# Editing a minibinder against an archaeal ArsR family regulator

The starting design was a 68-residue minibinder that laid a helix and a strand against its target, an archaeal ArsR family transcriptional regulator.

Target sequence: MEMLVEVKGLRDETSLAILRETYEYPHSEEYLSRKLDIPLSSCRKKIKTLLSLGLLGEEMRVYNVKGECISFYRSKVRPQ

Starting design: MNVEIIVHAFKEILDLGLEGFIAPINIIIEDEGIIIDLGKYRERLKKAKSIKEFLEELEKVLKEIANQ

The structures and binding effects described here may be plausible, but all were computed and none measured.

The binder's first helix ran from target Y25, across a hydrophobic patch formed by target M60, V62, I70 and F72, to target Y31 and R34. A loop carrying binder F21 then led into the first strand, which paired with a target strand through backbone hydrogen bonds.

Each mutant was made from and compared with the baseline, the best design up to that point. Residues belong to the binder unless marked as the target's.

## The first helix

L16Q replaced a leucine that lay against target E30, Y31 and R34, its backbone hydrogen-bonded to that arginine. Predicted binding was about the same. Glutamine kept touching target R34 and bonded to target S28, while the strand pairing shifted. The polar gain may have offset the lost packing.

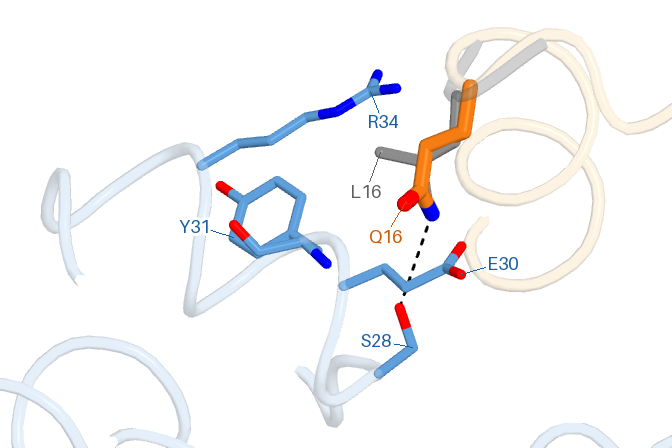
L16Q beside target S28, E30, Y31 and R34, with the old side chain gray, the new one orange and target residues blue. Only one of the repeated predictions is pictured each time, with dashes for its possible hydrogen bonds; a bond that most other predictions lack is treated as absent in the text.

E4D+I13V shortened both E4, which hydrogen-bonded to target Y25, and I13, which rested on target V62, I70 and F72. The mutant ranked lower. Aspartate preserved the bond, but valine no longer reached target V62, and the strand pairing moved. Poorer filling of the patch was a possible cause, though neither edit was tried alone.

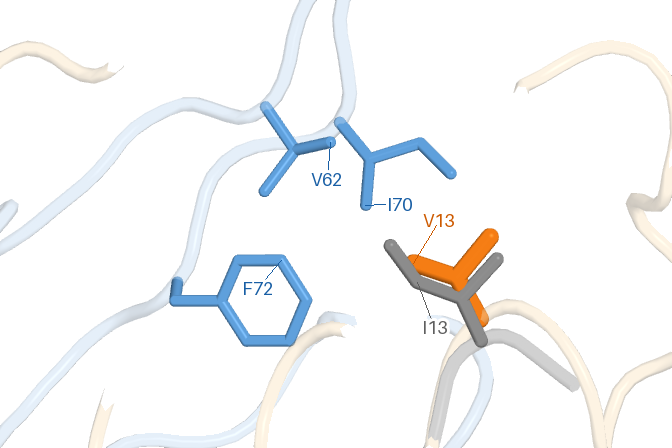
I13V with target V62, I70 and F72.

E12I removed a glutamate that hydrogen-bonded to target H27 and S28 and leaned on target H27, Y31 and F72. The edit was predicted to be harmful. Isoleucine touched the same rings but could not make the bonds, suggesting that packing alone was insufficient here.

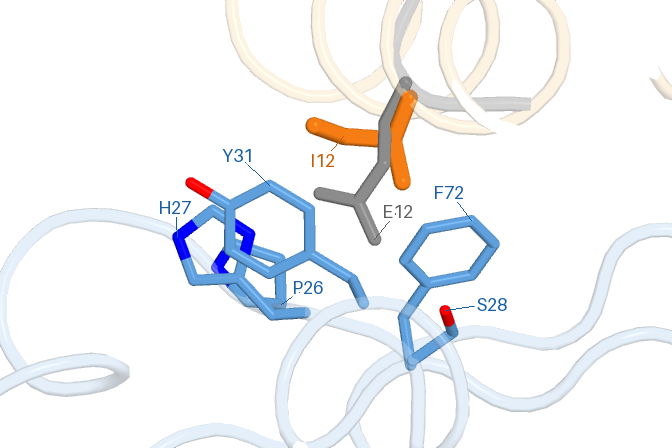
E12I among target P26, H27, S28, Y31 and F72.

I5R put a long, charged side chain where isoleucine met target Y25 and P26. Predicted binding was weaker. Arginine retained those contacts and formed a salt bridge with target E59, but it also approached target R74, whose like charge may have outweighed the gain.

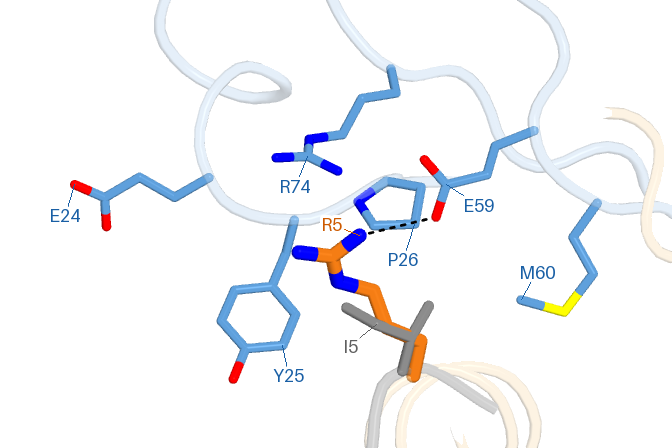
I5R near target E24, Y25, P26, E59, M60 and R74.

I6L+I13G altered I6, which only grazed target M60, and removed the side chain that covered target V62, I70 and F72. This mutant ranked far lower, and its position on the target could not be modelled reliably. Glycine probably left a cavity and loosened the helix, though I6L may have contributed.

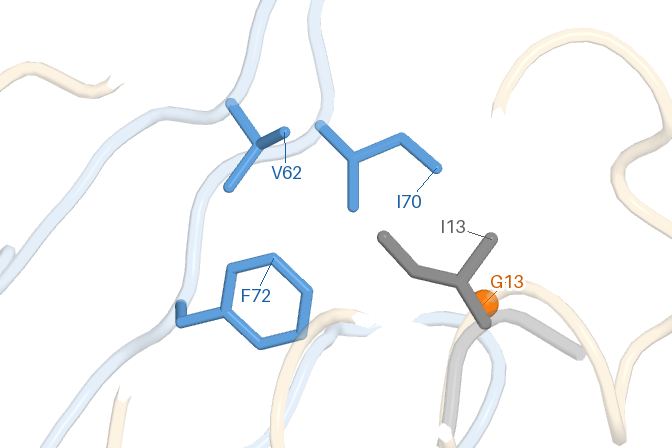
The site of I13G, with target V62, I70 and F72.

## The helix and the loop beyond it

L16Q+P24A changed the leucine beside target E30, Y31 and R34 together with a loop proline that touched target V65 and shared a backbone hydrogen bond with it. The pair was predicted to be harmless but brought no gain. Glutamine again bonded to target S28, and alanine kept the proline's contacts, which apparently did not require the ring.

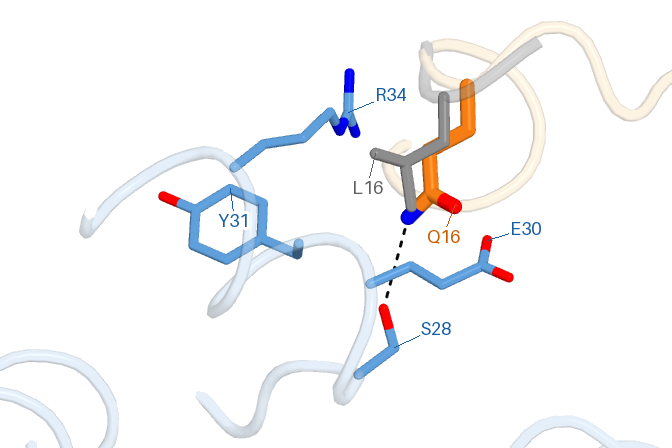
L16Q with target S28, E30, Y31 and R34.

In H8N+F21Y, the old histidine had rested against target Y25, and the phenylalanine against target V62, Y63, N64 and I70. The ranking hardly moved. Asparagine still met target Y25, while tyrosine lay against target N64 and E68. L18 picked up target I70, perhaps compensating for the relocated ring.

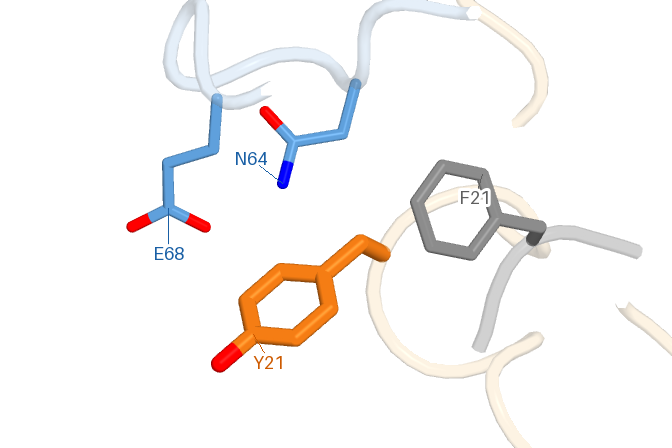
F21Y near target N64 and E68, with the old binder laid onto the new pose.

## Around the hydrophobic patch

I6L was next tried alone, at the fringe of target M60. It was expected to hurt. Leucine made fuller contact with that methionine, and I5 joined it, while I28 lost its hold there. The edit seemed to rearrange the packing without improving it.

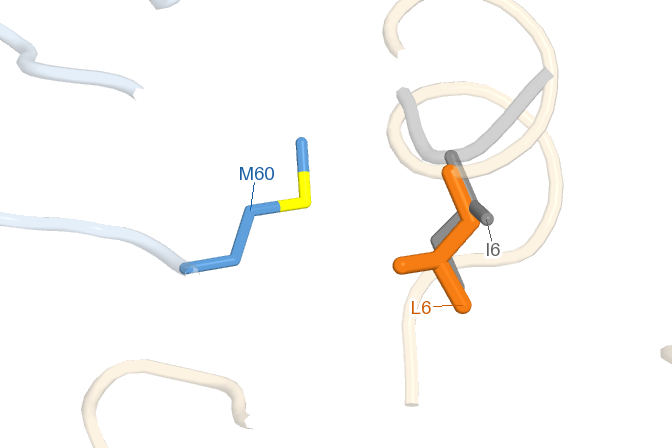
I6L beside target M60.

I5L+E12T changed the isoleucine on target Y25 and P26 and the glutamate bonded to target H27 and S28. Predicted binding was much weaker, with no dependable bound arrangement. Threonine was probably too short to replace glutamate's bonds, which would agree with E12I, but the share due to I5L was unknown.

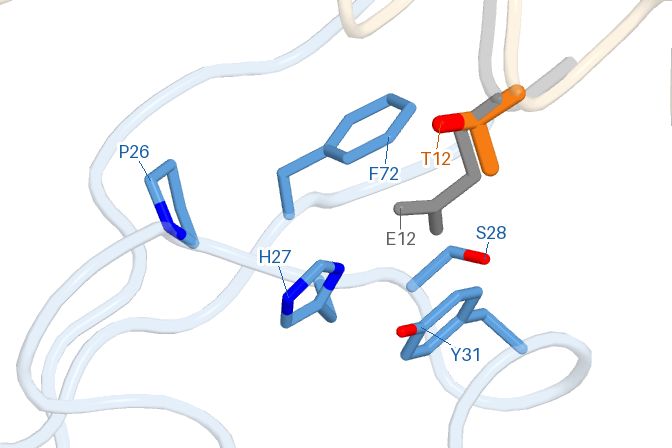
The site of E12T, with target P26, H27, S28, Y31 and F72.

A9D introduced a carboxylate where alanine nestled against target M60 and F72. The edit was predicted to be very harmful. No trustworthy complex emerged, probably because a tight, nonpolar site could accommodate neither the added bulk nor a charge stripped of water.

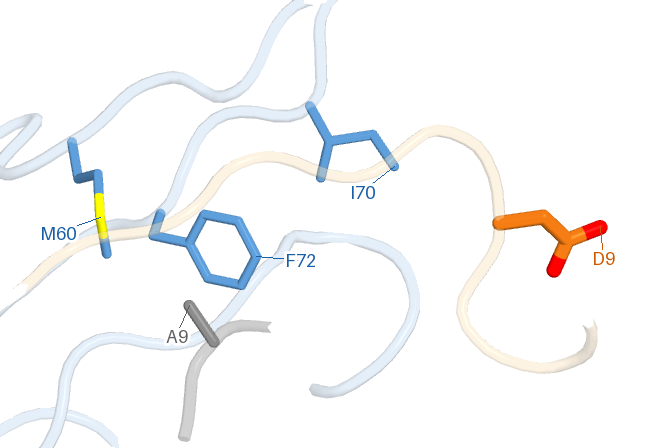
A9D laid onto the earlier design's pose, with target M60, I70 and F72.

A9G+F21Y took away that same methyl group and added a hydroxyl to the ring lying on target V62, Y63, N64 and I70. The mutant ranked far lower and could not be placed with confidence. Since F21Y had been tolerated alongside H8N, suspicion fell on glycine, which offers less packing and less helix stability than alanine.

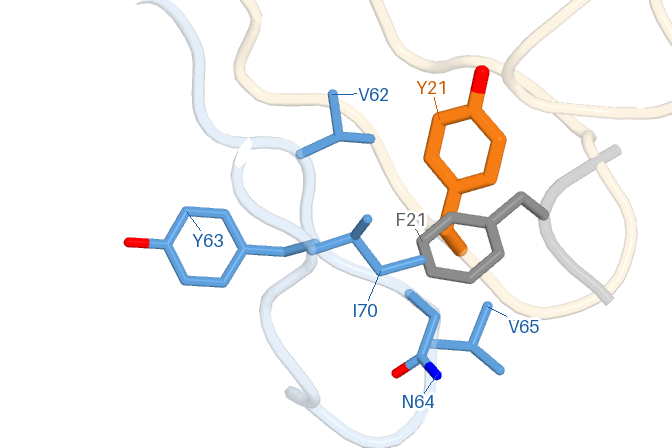
The site of F21Y, with target V62, Y63, N64, V65 and I70.

I13L moved the branch point of the side chain facing target V62, I70 and F72. Predicted binding was stronger, and this mutant replaced the starting design as the baseline. Leucine touched target I70 and F72, and in later models target V62 too, so no new partner explained the gain. A better fit or leucine's greater preference for helices may have been responsible.

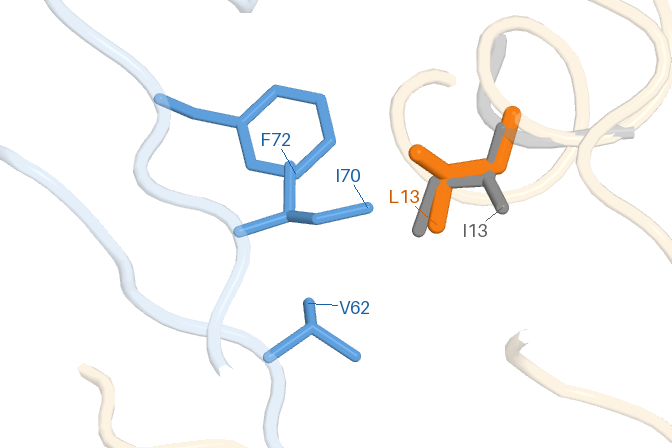
I13L against target V62, I70 and F72.

## The loops and the charged rim

F21D+D31E was built on the I13L baseline, where F21 spread over target V62 to N64 and E68 to I70, and D31 just brushed target E59. Predicted binding stayed about level. D21 made no lasting contact, and E31 sat near the like charge of target E59. Added packing by L13, L18 and I28 may have compensated. Neither edit was kept.

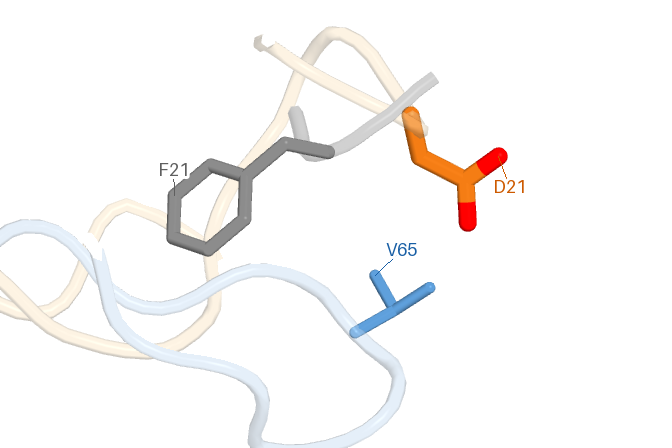
F21D and target V65, with the old binder laid onto the new pose.

I5R+A23N revisited the isoleucine on target Y25 and P26 and changed a loop alanine that had no consistent target partner. The mutant ranked higher and became the baseline, retaining L13. Arginine kept the old contacts, bridged to target E59 and now lay against target R74 despite their like charges. I6 gained contact with target M60, while asparagine only skimmed target V65. Because I5R alone had ranked lower, its effect may have depended on L13 or N23, or the gain may have come from A23N itself.

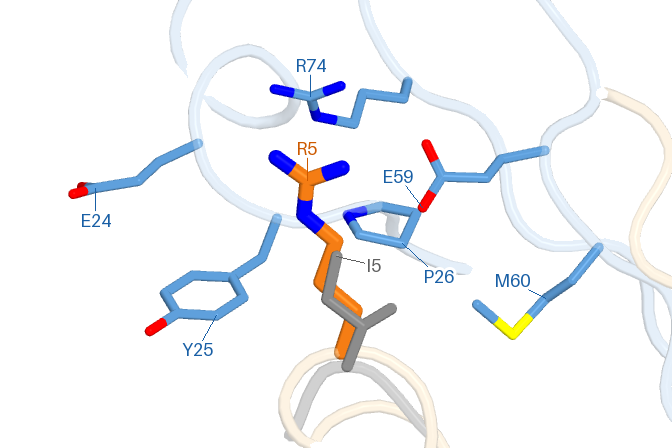
I5R among target E24, Y25, P26, E59, M60 and R74.

## The helix beside target Y25

H8N+N26G changed the histidine on target Y25 and a strand asparagine that now touched target Y63 and paired with its backbone. The combination was expected to hurt. N8 hydrogen-bonded to target Y25, but E4 lost that tyrosine, R5 lost its packing against target R74, and G26 gave up target Y63. Either edit could have accounted for the decline.

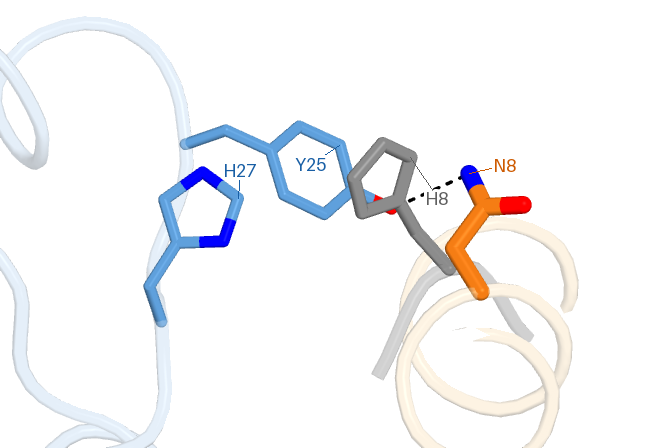
H8N with target Y25 and H27.

H8N alone isolated the change at the histidine facing target Y25. It too ranked lower. Asparagine scarcely reached the tyrosine, R5 no longer rested on target R74, and I6 left target M60. The histidine ring seemed to help seat this end of the helix, though the earlier neutral H8N+F21Y suggested that its value depended on context.

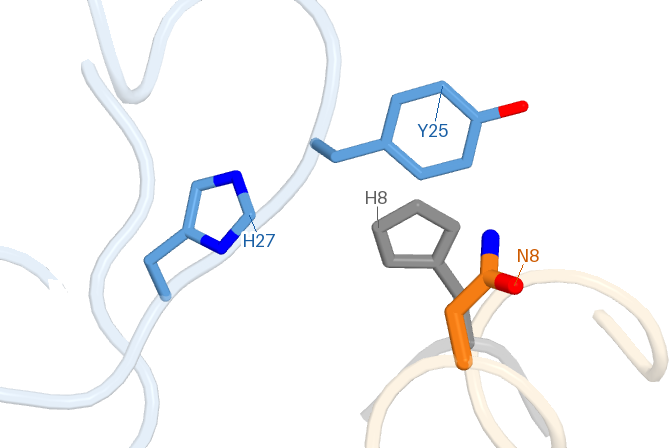
H8N beside target Y25 and H27.

H8N+D37K combined the same edit at target Y25 with a charge reversal in the second strand, where D37 had no regular contact with the target. Predicted binding was again weaker. Lysine found no partner, and although N8 touched the tyrosine, R5 once more lost its packing against target R74. H8N alone could have explained the result.

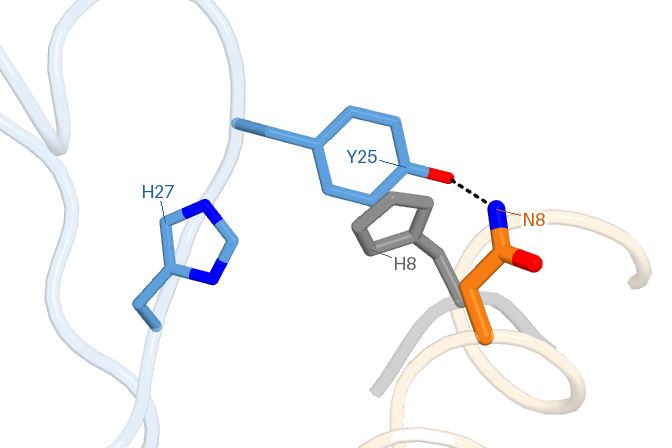
H8N facing target Y25 and H27.

H8S+L13I shrank the histidine on target Y25 and restored isoleucine where leucine covered target V62, I70 and F72. This mutant ranked far lower. Serine hardly reached the tyrosine and R5 slipped off target R74, while isoleucine met the same partners as leucine. Losing the ring and undoing the earlier gain at position 13 probably both contributed.

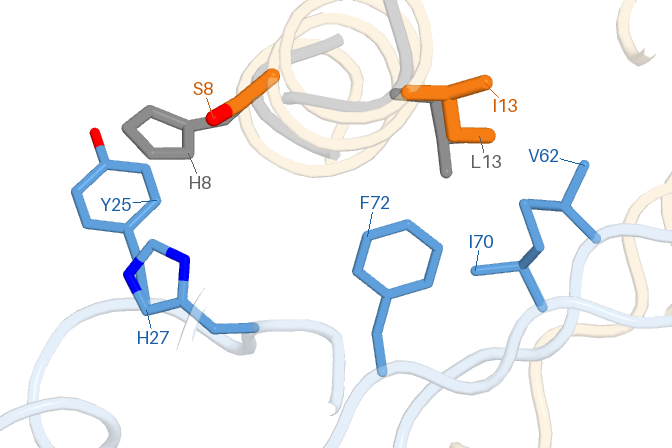
H8S+L13I with target Y25, H27, V62, I70 and F72.

## The whole interface

The best design overall carried I5R+I13L+A23N. It ranked higher than the starting design, and its interface was predicted with confidence.

Final design: MNVERIVHAFKELLDLGLEGFINPINIIIEDEGIIIDLGKYRERLKKAKSIKEFLEELEKVLKEIANQ

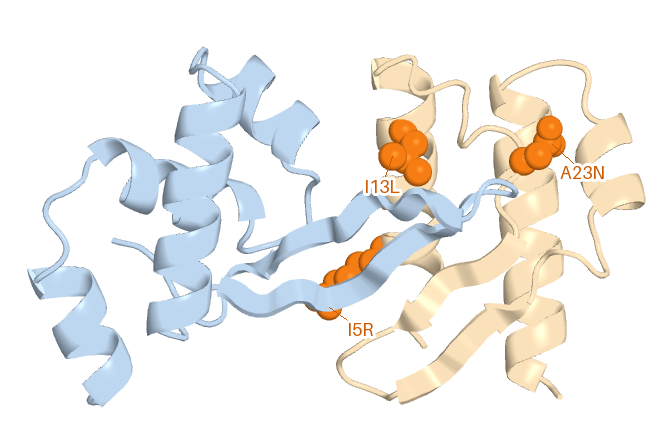
The final complex, with the target pale blue, the binder pale orange and side chains that differ from the start as orange spheres.

The predictions favored a helix closely fitted to the target's hydrophobic patch. That meant a small alanine at position 9 against target F72, leucine at 13 over target V62, I70 and F72, and glutamate at 12 to hydrogen-bond with target H27 and S28. Histidine at 8 suited target Y25, particularly in the final design. Arginine at 5, bridging to target E59, was favored only in the company of L13 and N23.

Beside the helix, the binder's strand and adjoining loop paired with the backbone of target E59, R61 and Y63. Positions 16, 21 and 24 were more forgiving in the combinations tried, even though F21 covered a broad surface.

The predictions argued against a negative charge at 9, losing the carboxylate at 12, leucine at 6, and smaller polar residues at 8 in the final design. Mutants with glycine at 9, 13 or 26, or valine at 13, also ranked lower, although each carried another edit.